The nanobody covered a patch on a rhodanese domain-containing protein from Gammaproteobacteria, where the end of a helix ran through a loop into a strand, with a second loop and the C-terminal tail close by. That surface mixed small hydrophobic side chains and charged residues with backbone available for hydrogen bonding.

The target sequence was: MSLRTLPEIVAETKAGLHCLTPEAAREMLADEPNALVIDVREPGEVGEKRATGTINLPRGILEMKIPEYTTDPDTPIFLHCATGGRAALAAEALERMGFTRVSVIDCSCDEVMQALGAA

The starting nanobody was: QVQLVESGGGLVQTGGSLRLSCAASGRISDGLVIGWFRQAPGKEREFVSSINWGLGITFYANSVKGRFTISRDNAKNTVYLQMNSLKAEDTAVYYCAAITIGLVGLTNAEDVDYWGQGTQVTVSS

Backbone model:
Amino acid sequence: MSLRTLPEIVAETKAGLHCLTPEAAREMLADEPNALVIDVREPGEVGEKRATGTINLPRGILEMKIPEYTTDPDTPIFLHCATGGRAALAAEALERMGFTRVSVIDCSCDEVMQALGAA
Amino acid sequence: QVQLVESGGGLVQTGGSLRLSCAASGRISDGLVIGWFRQAPGKEREFVSSINWGLGITFYANSVKGRFTISRDNAKNTVYLQMNSLKAEDTAVYYCAAITIGLVGLTNAEDVDYWGQGTQVTVSS
Repeated sequence: MSLRTLPEIVAETKAGLHCLTPEAAREMLADEPNALVIDVREPGEVGEKRATGTINLPRGILEMKIPEYTTDPDTPIFLHCATGGRAALAAEALERMGFTRVSVIDCSCDEVMQALGAA
Repeated sequence: QVQLVESGGGLVQTGGSLRLSCAASGRISDGLVIGWFRQAPGKEREFVSSINWGLGITFYANSVKGRFTISRDNAKNTVYLQMNSLKAEDTAVYYCAAITIGLVGLTNAEDVDYWGQGTQVTVSS
């Protein structure tokens, strides 16, 4: 048994998730005022350059903190990070908790191609 | 602490236009959503429009869609509500409102963290 690479796991994880471009996400959000947009990067990465309008809940504490924002499983949740990997793993974790409307933003073709080893 | 100061209210005839401003100051946090609610005499405050500062996403009550436009000026930390084709039922005190807890939009008065003082809009025939 050998270890699977992170790109392989992320690609499999994304295949089972609702992945969106930022433009598509913005179109969906126009009808979802009660949605949450969550940046799962570490606080040091967010700094002064973080996108305003998002909540910073680092990947490592997301499940612990998300009940402070919503307990409704039907809450639309949109996740992003720097490259999509942490957001994909976070989405999988929230779906395991019972959230039914979870999406990943910035799931680019380049990131999928990298994960599949095509690059 | 966020302070919100409205301006631009007044008297206008049916079919006319008016532009409201909301200047925001103080500790402007990430996740800021600024919007407008209104309250007619004897009624509860009702949602009018909001804009997510970071994402630029806007929301409108059905009663104002197509007539009102919300926008922002980042340089001035100011949100505008352009009100066109005004009707008598638009008469109300208009309140600027802000939420900082990270929802994409602001549509429920119960979610508001900060209120402005209000500005009167009166639409007469």

All structures and effects on binding described here came from structure prediction, so they are presumably reasonable guesses, and none was measured. Residues are numbered sequentially along each chain, without an antibody numbering scheme.

In the starting model, D30 in the nanobody's CDR1 formed a salt bridge with target R50. From CDR2, G54 made a backbone hydrogen bond to target T52, I57 rested against target L29, and F59 covered target A30, E32 and P33. From CDR3, V104 and G105 paired their backbones with target A35 and P33, flanked by L103 against target N34 and T107 against target P33. This design began as the current lead, and each candidate was built on and compared with the lead of its time.

The first candidate combined F59→Y in CDR2 with L103→T and G105→K in CDR3, and the modelled interface deteriorated severely. The nanobody could no longer be placed reliably, leaving no new contacts to interpret. All the replaced residues had engaged the stretch around target P33 and N34. Tyrosine added a hydroxyl to a contacting ring, threonine shortened a hydrophobic side chain, and lysine put bulk and charge where glycine had brought the backbone up to the target. Any of these could have been responsible.

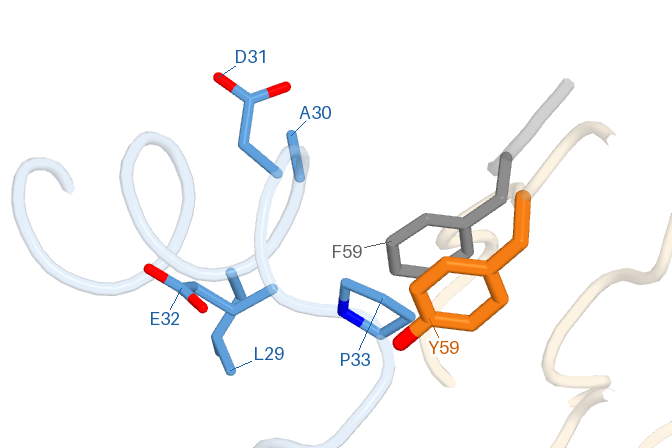
F59→Y beside target L29, A30, D31, E32 and P33, with the old side chain in gray, the new one in orange and target residues in blue. Each close-up shows one of several predicted models, with close polar atoms joined by dashes; the text counts only contacts that most of the models share.

Next came L55→W with F59→L, both in CDR2. Predicted affinity fell steeply, again without a trustworthy binding mode. Nanobody L55 had only grazed target R26, V37, T52 and G53, whereas F59 had been seated over target A30, E32 and P33. One position grew much larger as the other lost its flat aromatic face, and this candidate could not separate the two effects.

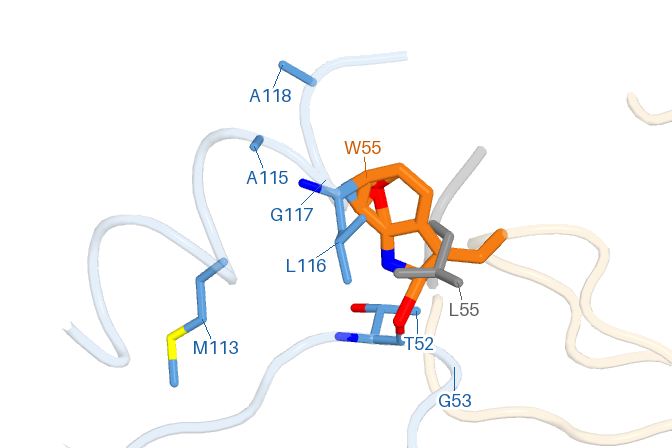
L55→W with target T52, G53, M113 and the stretch from A115 to A118.

A CDR3 pair, I101→L and G105→R, also underperformed badly in silico. Nanobody I101 had been in marginal contact with target I55 and Y69, and leucine merely moved its branch point. Arginine was a far greater change for the glycine that bonded to the backbone of target P33. That made position 105 the likelier culprit, although the complex was too uncertain to show what had happened.

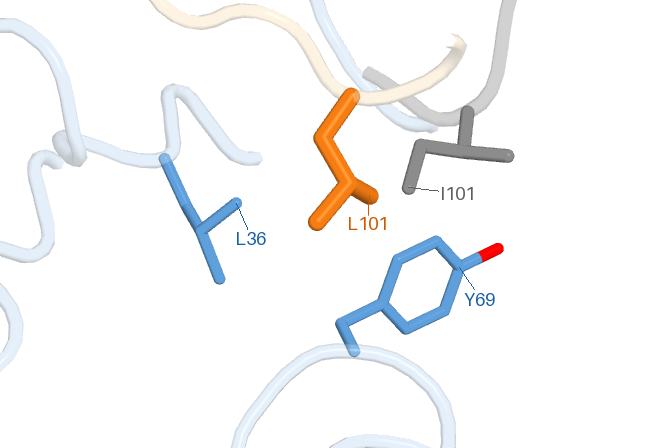
I101→L near target L36 and Y69.

With I34→M in CDR1 and L103→R in CDR3, the modelled interface improved. Nanobody residue 34 had no consistent contact with the target in either form. R103 kept the contact that leucine had made with target N34 and added hydrogen bonds to the backbones of target N34 and Y69, while nanobody D30 picked up target A51. Arginine suits such a site because its long stem can lie along a surface while its tip donates hydrogen bonds to carbonyls. It was the more visible explanation, but an indirect effect of methionine remained possible. Both mutations entered the current lead.

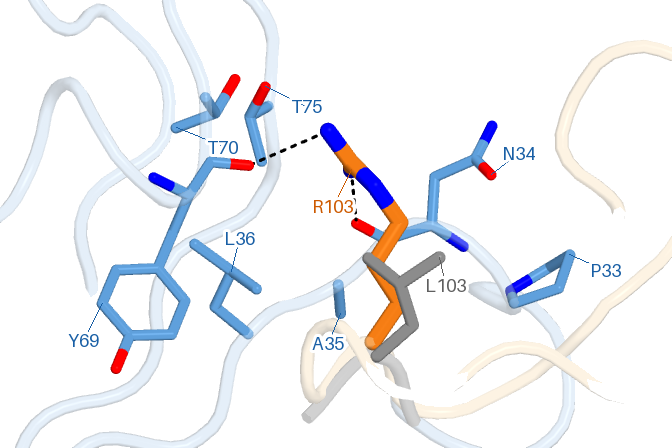
L103→R among target P33, N34, A35, L36 and Y69.

The single CDR2 mutation I57→S lowered predicted affinity. Isoleucine had leaned on L29 in the target helix, and serine made no lasting contact. Nanobody F59 gained target D31, but nanobody D30 lost target A51. A small polar side chain was probably unable to cover the leucine as a branched hydrocarbon could, and I57 was retained.

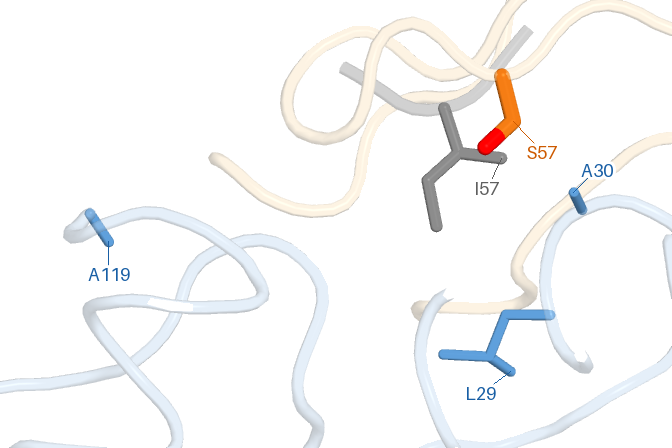
I57→S near target L29, A30 and A119.

For G105→A together with L106→T in CDR3, the modelled interface deteriorated sharply, and no dependable complex emerged. Nanobody L106 had only brushed target P33, while G105 had been hydrogen-bonded to its backbone. Lysine, arginine and now alanine at 105 had all accompanied the same result. This suggested that the loop needed either glycine's small size or its freedom of backbone angles, though each of those mutations had come with others.

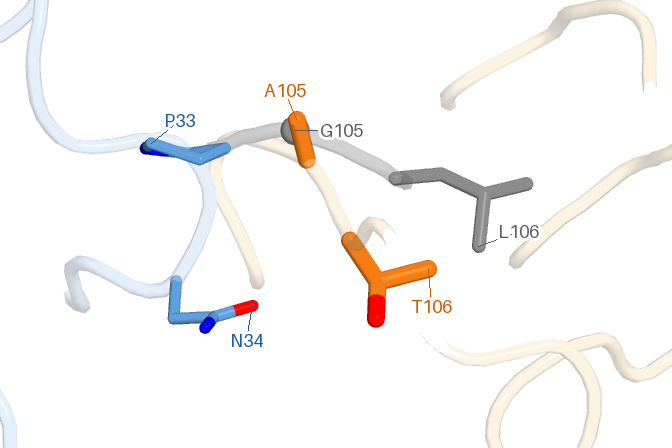
G105→A and L106→T beside target P33 and N34.

G56→V, in CDR2, left predicted affinity essentially unchanged. The glycine had made no regular contact, and valine reached G117 in the target's tail. There was evidently room for a side chain, but touching this edge of the site brought no clear benefit, and the current lead kept its glycine.

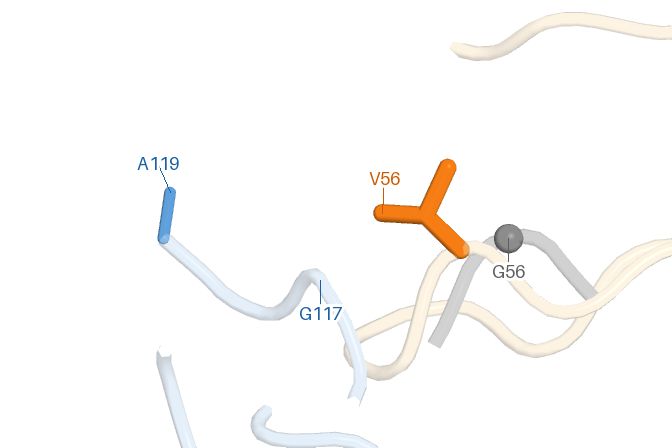
G56→V near target G117 and A119.

L55→W was then made alone, and the candidate outperformed the current lead by a wide margin in silico. In this background, leucine had contacted target G53 and L116. Tryptophan kept those, spread onto target L29, V37 and T52, and hydrogen-bonded to the backbones of target T52 and L116, while its own backbone bonded to target R26. The broad indole, with its ring NH, seemed well matched to a hollow lined by both hydrophobic side chains and backbone carbonyls.

The surroundings adjusted too. Nanobody D30 exchanged target A51 for T52 and a hydrogen bond to the G53 backbone, and nanobody I57 reached target R26. In CDR3, R103 lost its close fit against target N34 and V104 lost a backbone bond to target P33. W55 was carried forward. In hindsight, F59→L looked the likelier cause of the earlier collapse with this tryptophan, although the backgrounds differed.

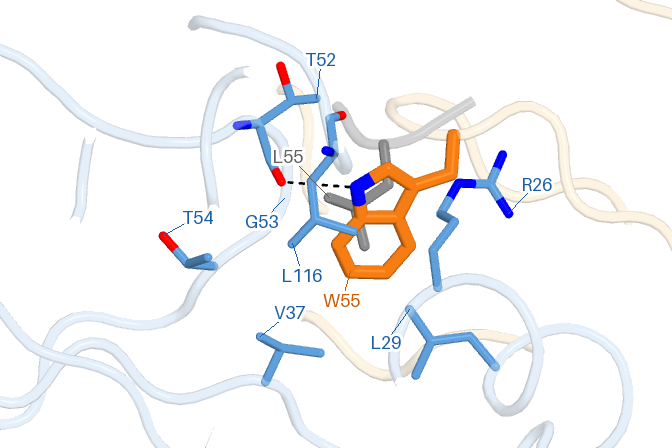
L55→W among target R26, L29, V37, T52, G53, T54 and L116.

Predicted affinity rose again with G31→T in CDR1 plus I101→L and N108→K in CDR3. Nanobody T31 settled against target G53, where glycine had contributed no stable contact. L101 lay against target Y69 just as isoleucine now did, and residue 108 remained at the fringe of target N34. Elsewhere, nanobody R103 regained target N34 and V104 lost target E32. Threonine supplied the clearest new contact, plausibly because a target glycine leaves room for a short side chain, but its share was not isolated. All three mutations were adopted, and the tolerance of L101 added to the earlier suspicion of G105→R.

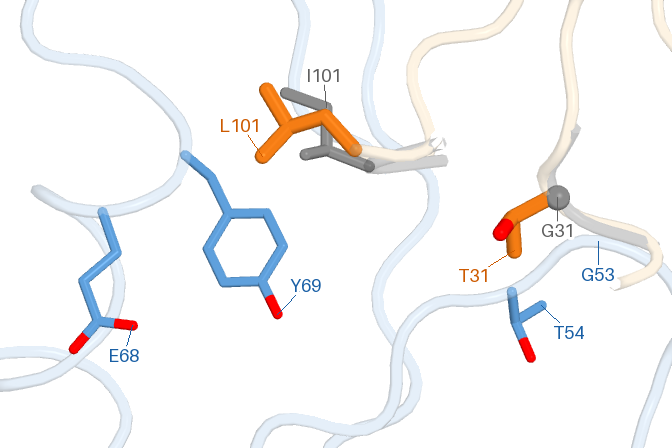
I101→L and G31→T with target G53, T54, E68 and Y69.

Combining F59→L in CDR2 with V104→L and D111→N in CDR3 caused a large fall in predicted affinity, and the model found no convincing placement. Nanobody F59 had covered target A30 and P33, while D111 had barely reached target N34. V104 had nestled among target L29, P33 and A35 while pairing with the A35 backbone. Leucine might have crowded that spot, and it favors an extended backbone less than valine does. F59→L had also featured in an earlier collapse, so both leucines were suspect.

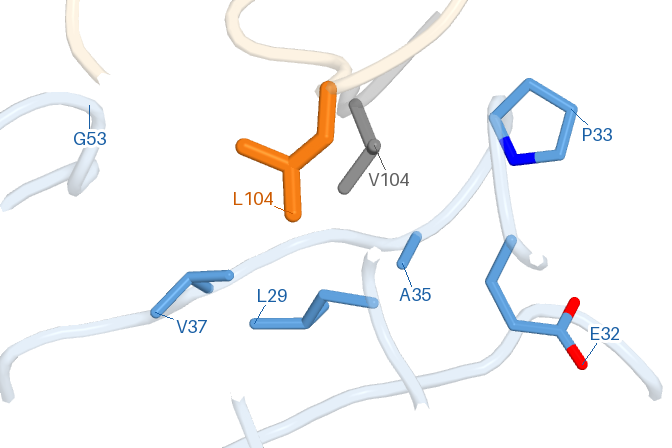
V104→L among target L29, E32, P33, A35, V37 and G53.

The candidate bearing T100→D and D113→F, both in CDR3, outperformed the current lead in silico. Neither position made persistent contact with the target before or after. Nanobody R103 actually lost its hydrogen bonds to the backbones of target N34 and Y69, along with its fit against N34, so the contacts did not explain the gain. An effect on the loop's own conformation was conceivable. Both mutations were kept.

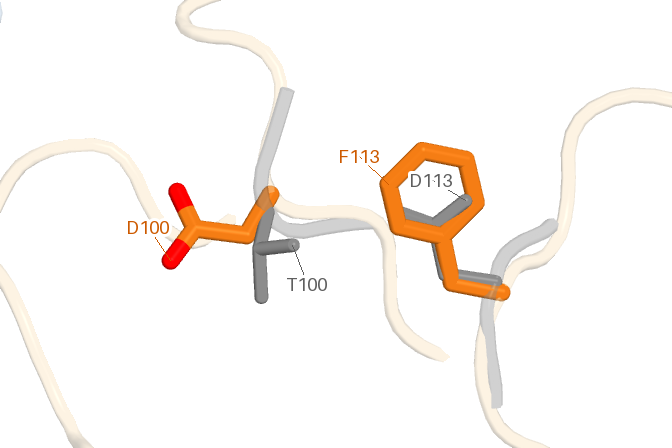
T100→D and D113→F, with no target residue close enough to be drawn.

When L101→M was paired with G105→V in CDR3, the modelled interface deteriorated drastically and the binding mode became indeterminate. Nanobody L101 had rested on target Y69, a contact that flexible methionine might reasonably have preserved. Valine placed a branched side chain on the residue that bonded to the backbone of target P33. The result fitted a need for glycine at 105, again without isolating it.

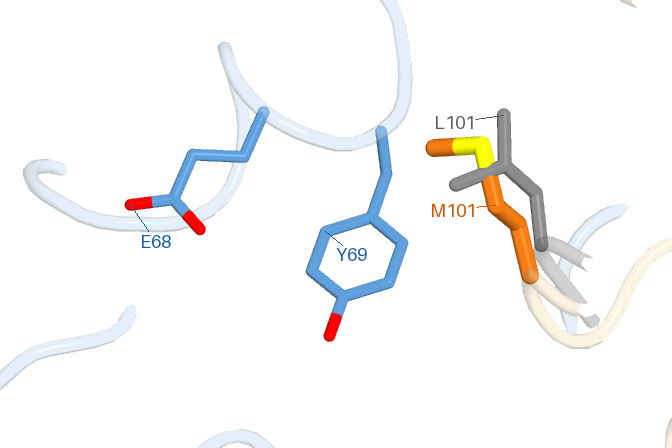
L101→M near target E68 and Y69.

W55→R and I57→Q, in CDR2, sent predicted affinity far down. Neither new residue held on to the target, so the whole tryptophan network disappeared, together with isoleucine's contacts to target R26 and L29. The nanobody shifted position, and its V104 lost both target L29 and the backbone bond to target P33 that it had in the current lead. Polar side chains were presumably poor cover for this hydrophobic patch, and arginine may also have been repelled by target R26.

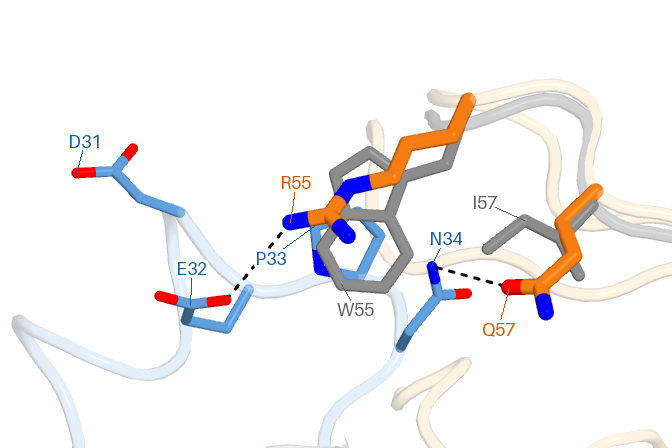
W55→R and I57→Q with target D31, E32, P33 and N34, the old binder laid onto the new pose.

Another candidate carried V33→T in CDR1 with G54→F and W55→L in CDR2, and it underperformed heavily in silico. Nanobody residue 33 stayed clear of the target. F54 reached target R50, where glycine had by now only skimmed target T52. L55 touched target V37, T54 and A118 but made none of tryptophan's hydrogen bonds. CDR1 also loosened, with D30 losing target T52 and G53, and T31 losing target G53. Removing the indole was a likely cause, though the bulky F54 could also have displaced CDR1.

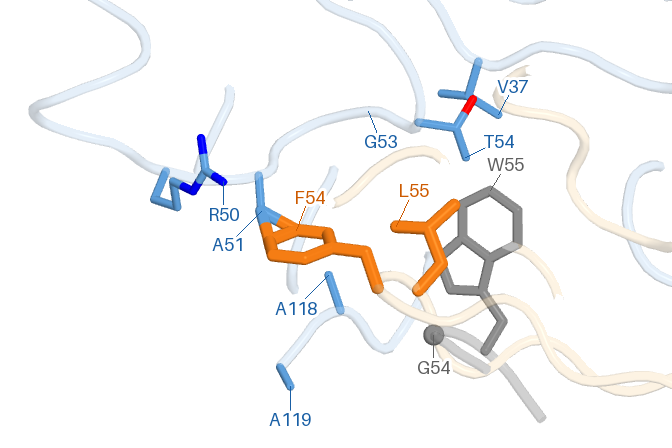
W55→L and G54→F with target V37, R50, A51, G53, T54, A118 and A119.

With W55→F in CDR2 and D111→E in CDR3, predicted affinity fell, though less steeply. Nanobody residue 111 stayed peripheral to target N34. F55 preserved the backbone bond to target R26 and contacts with target V37, T52, G53 and L116, and added T54, but it lost L29 and the hydrogen bonds to the T52 and L116 backbones. Nanobody R103 recovered target N34, while D30 lost its bond to target G53, I57 lost target R26 and L101 lost target Y69. Phenylalanine appeared to be a partial substitute, aromatic but smaller and without a hydrogen-bond donor on its ring.

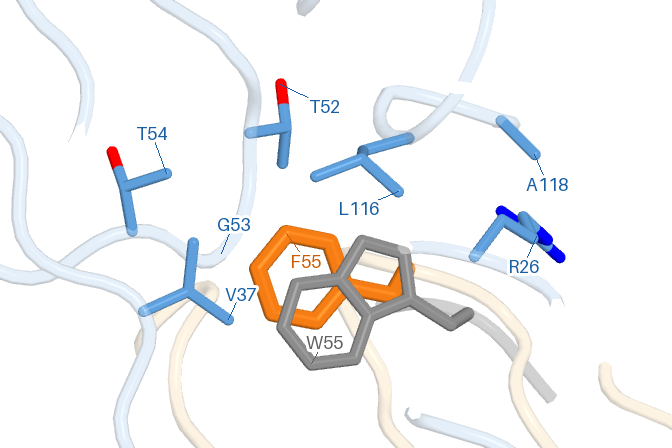
W55→F among target R26, V37, T52, G53, T54, L116 and A118.

On its own, R103→W in CDR3 made the modelled interface deteriorate greatly. In the current lead, arginine had only light contact with target P33 through L36 and with Y69. Tryptophan settled against target L36, and nanobody I57 gained target A30, but nanobody L101 lost target Y69, I57 lost target R26, and W55 lost its bond to the target L116 backbone. The rigid ring may have altered how the whole nanobody sat, gaining a local contact at the expense of others across the interface.

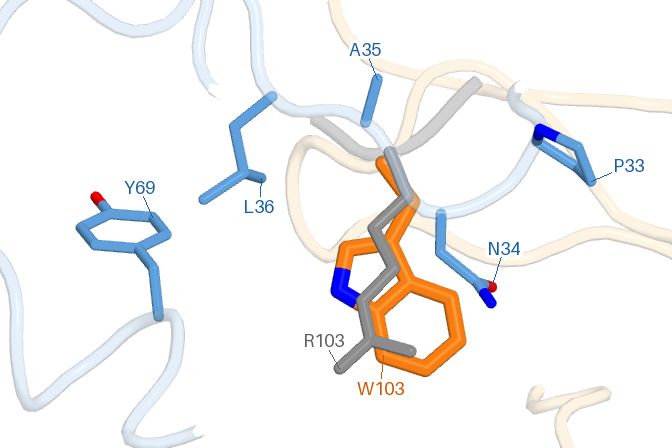
R103→W beside target P33, N34, A35, L36 and Y69.

The double reversion W55→L and R103→L strongly underperformed the current lead in silico. Nanobody L55 kept the backbone bond to target R26 but otherwise held only target G53 and L116, and L103 returned to target N34. Nanobody I57, F59 and L101 lost target R26, D31 and Y69, respectively. The shrunken footprint at 55 mirrored the earlier gain from tryptophan alone, so the loss of arginine could not be weighed separately.

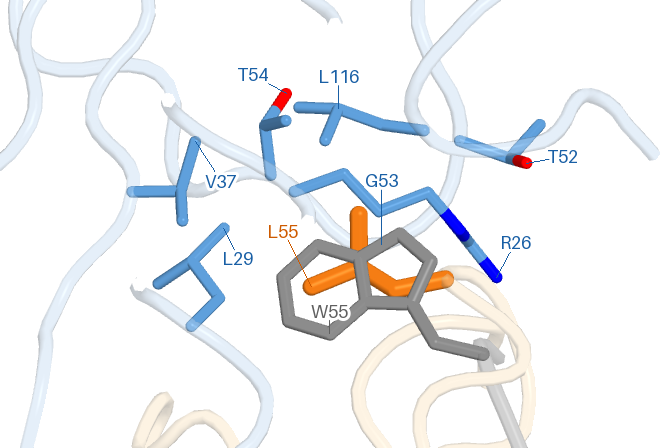
W55→L among target R26, L29, V37, T52, G53, T54 and L116.

The best design overall was therefore the lead established by T100→D and D113→F, which also carried G31→T, I34→M, L55→W, I101→L, L103→R and N108→K. It far outperformed the starting nanobody in silico, and its interface was predicted with confidence.

Its sequence was: QVQLVESGGGLVQTGGSLRLSCAASGRISDTLVMGWFRQAPGKEREFVSSINWGWGITFYANSVKGRFTISRDNAKNTVYLQMNSLKAEDTAVYYCAAIDLGRVGLTKAEDVFYWGQGTQVTVSS

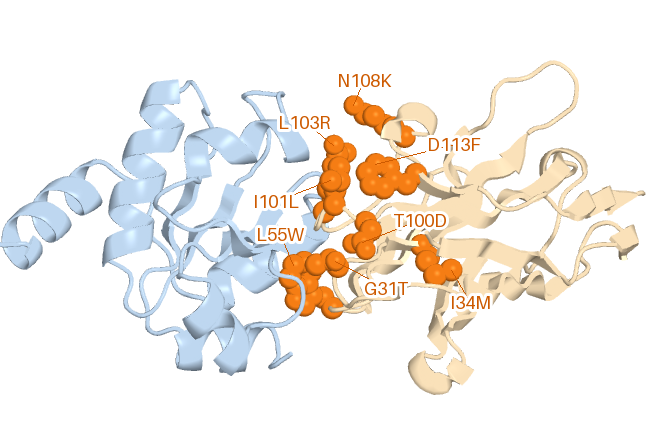
The whole final complex, with the target in pale blue, the nanobody in pale orange and side chains that differ from the start as orange spheres.

For this target, the predictions favored above all a tryptophan at nanobody position 55, covering target L29, V37, T52, G53 and L116 and hydrogen-bonding to the surrounding backbone. Beside it, they favored hydrophobic I57 against target R26 and L29, and aromatic F59 over target A30, D31 and P33. In CDR3, compact V104 and side-chain-free G105 paired with the backbone of target P33 and A35, supported by T107 on target P33 and by leucine or isoleucine at 101 on target Y69. In CDR1, acidic D30 met target R50 and small T31 lay against target G53. Flexible arginine was preferred at 103, even though its hydrogen bonds did not persist.

The predictions argued against smaller or charged residues at nanobody position 55, polar ones at 57 and tryptophan at 103. They also discouraged replacing F59, V104 or G105, with the reservation that those positions were only ever changed alongside others.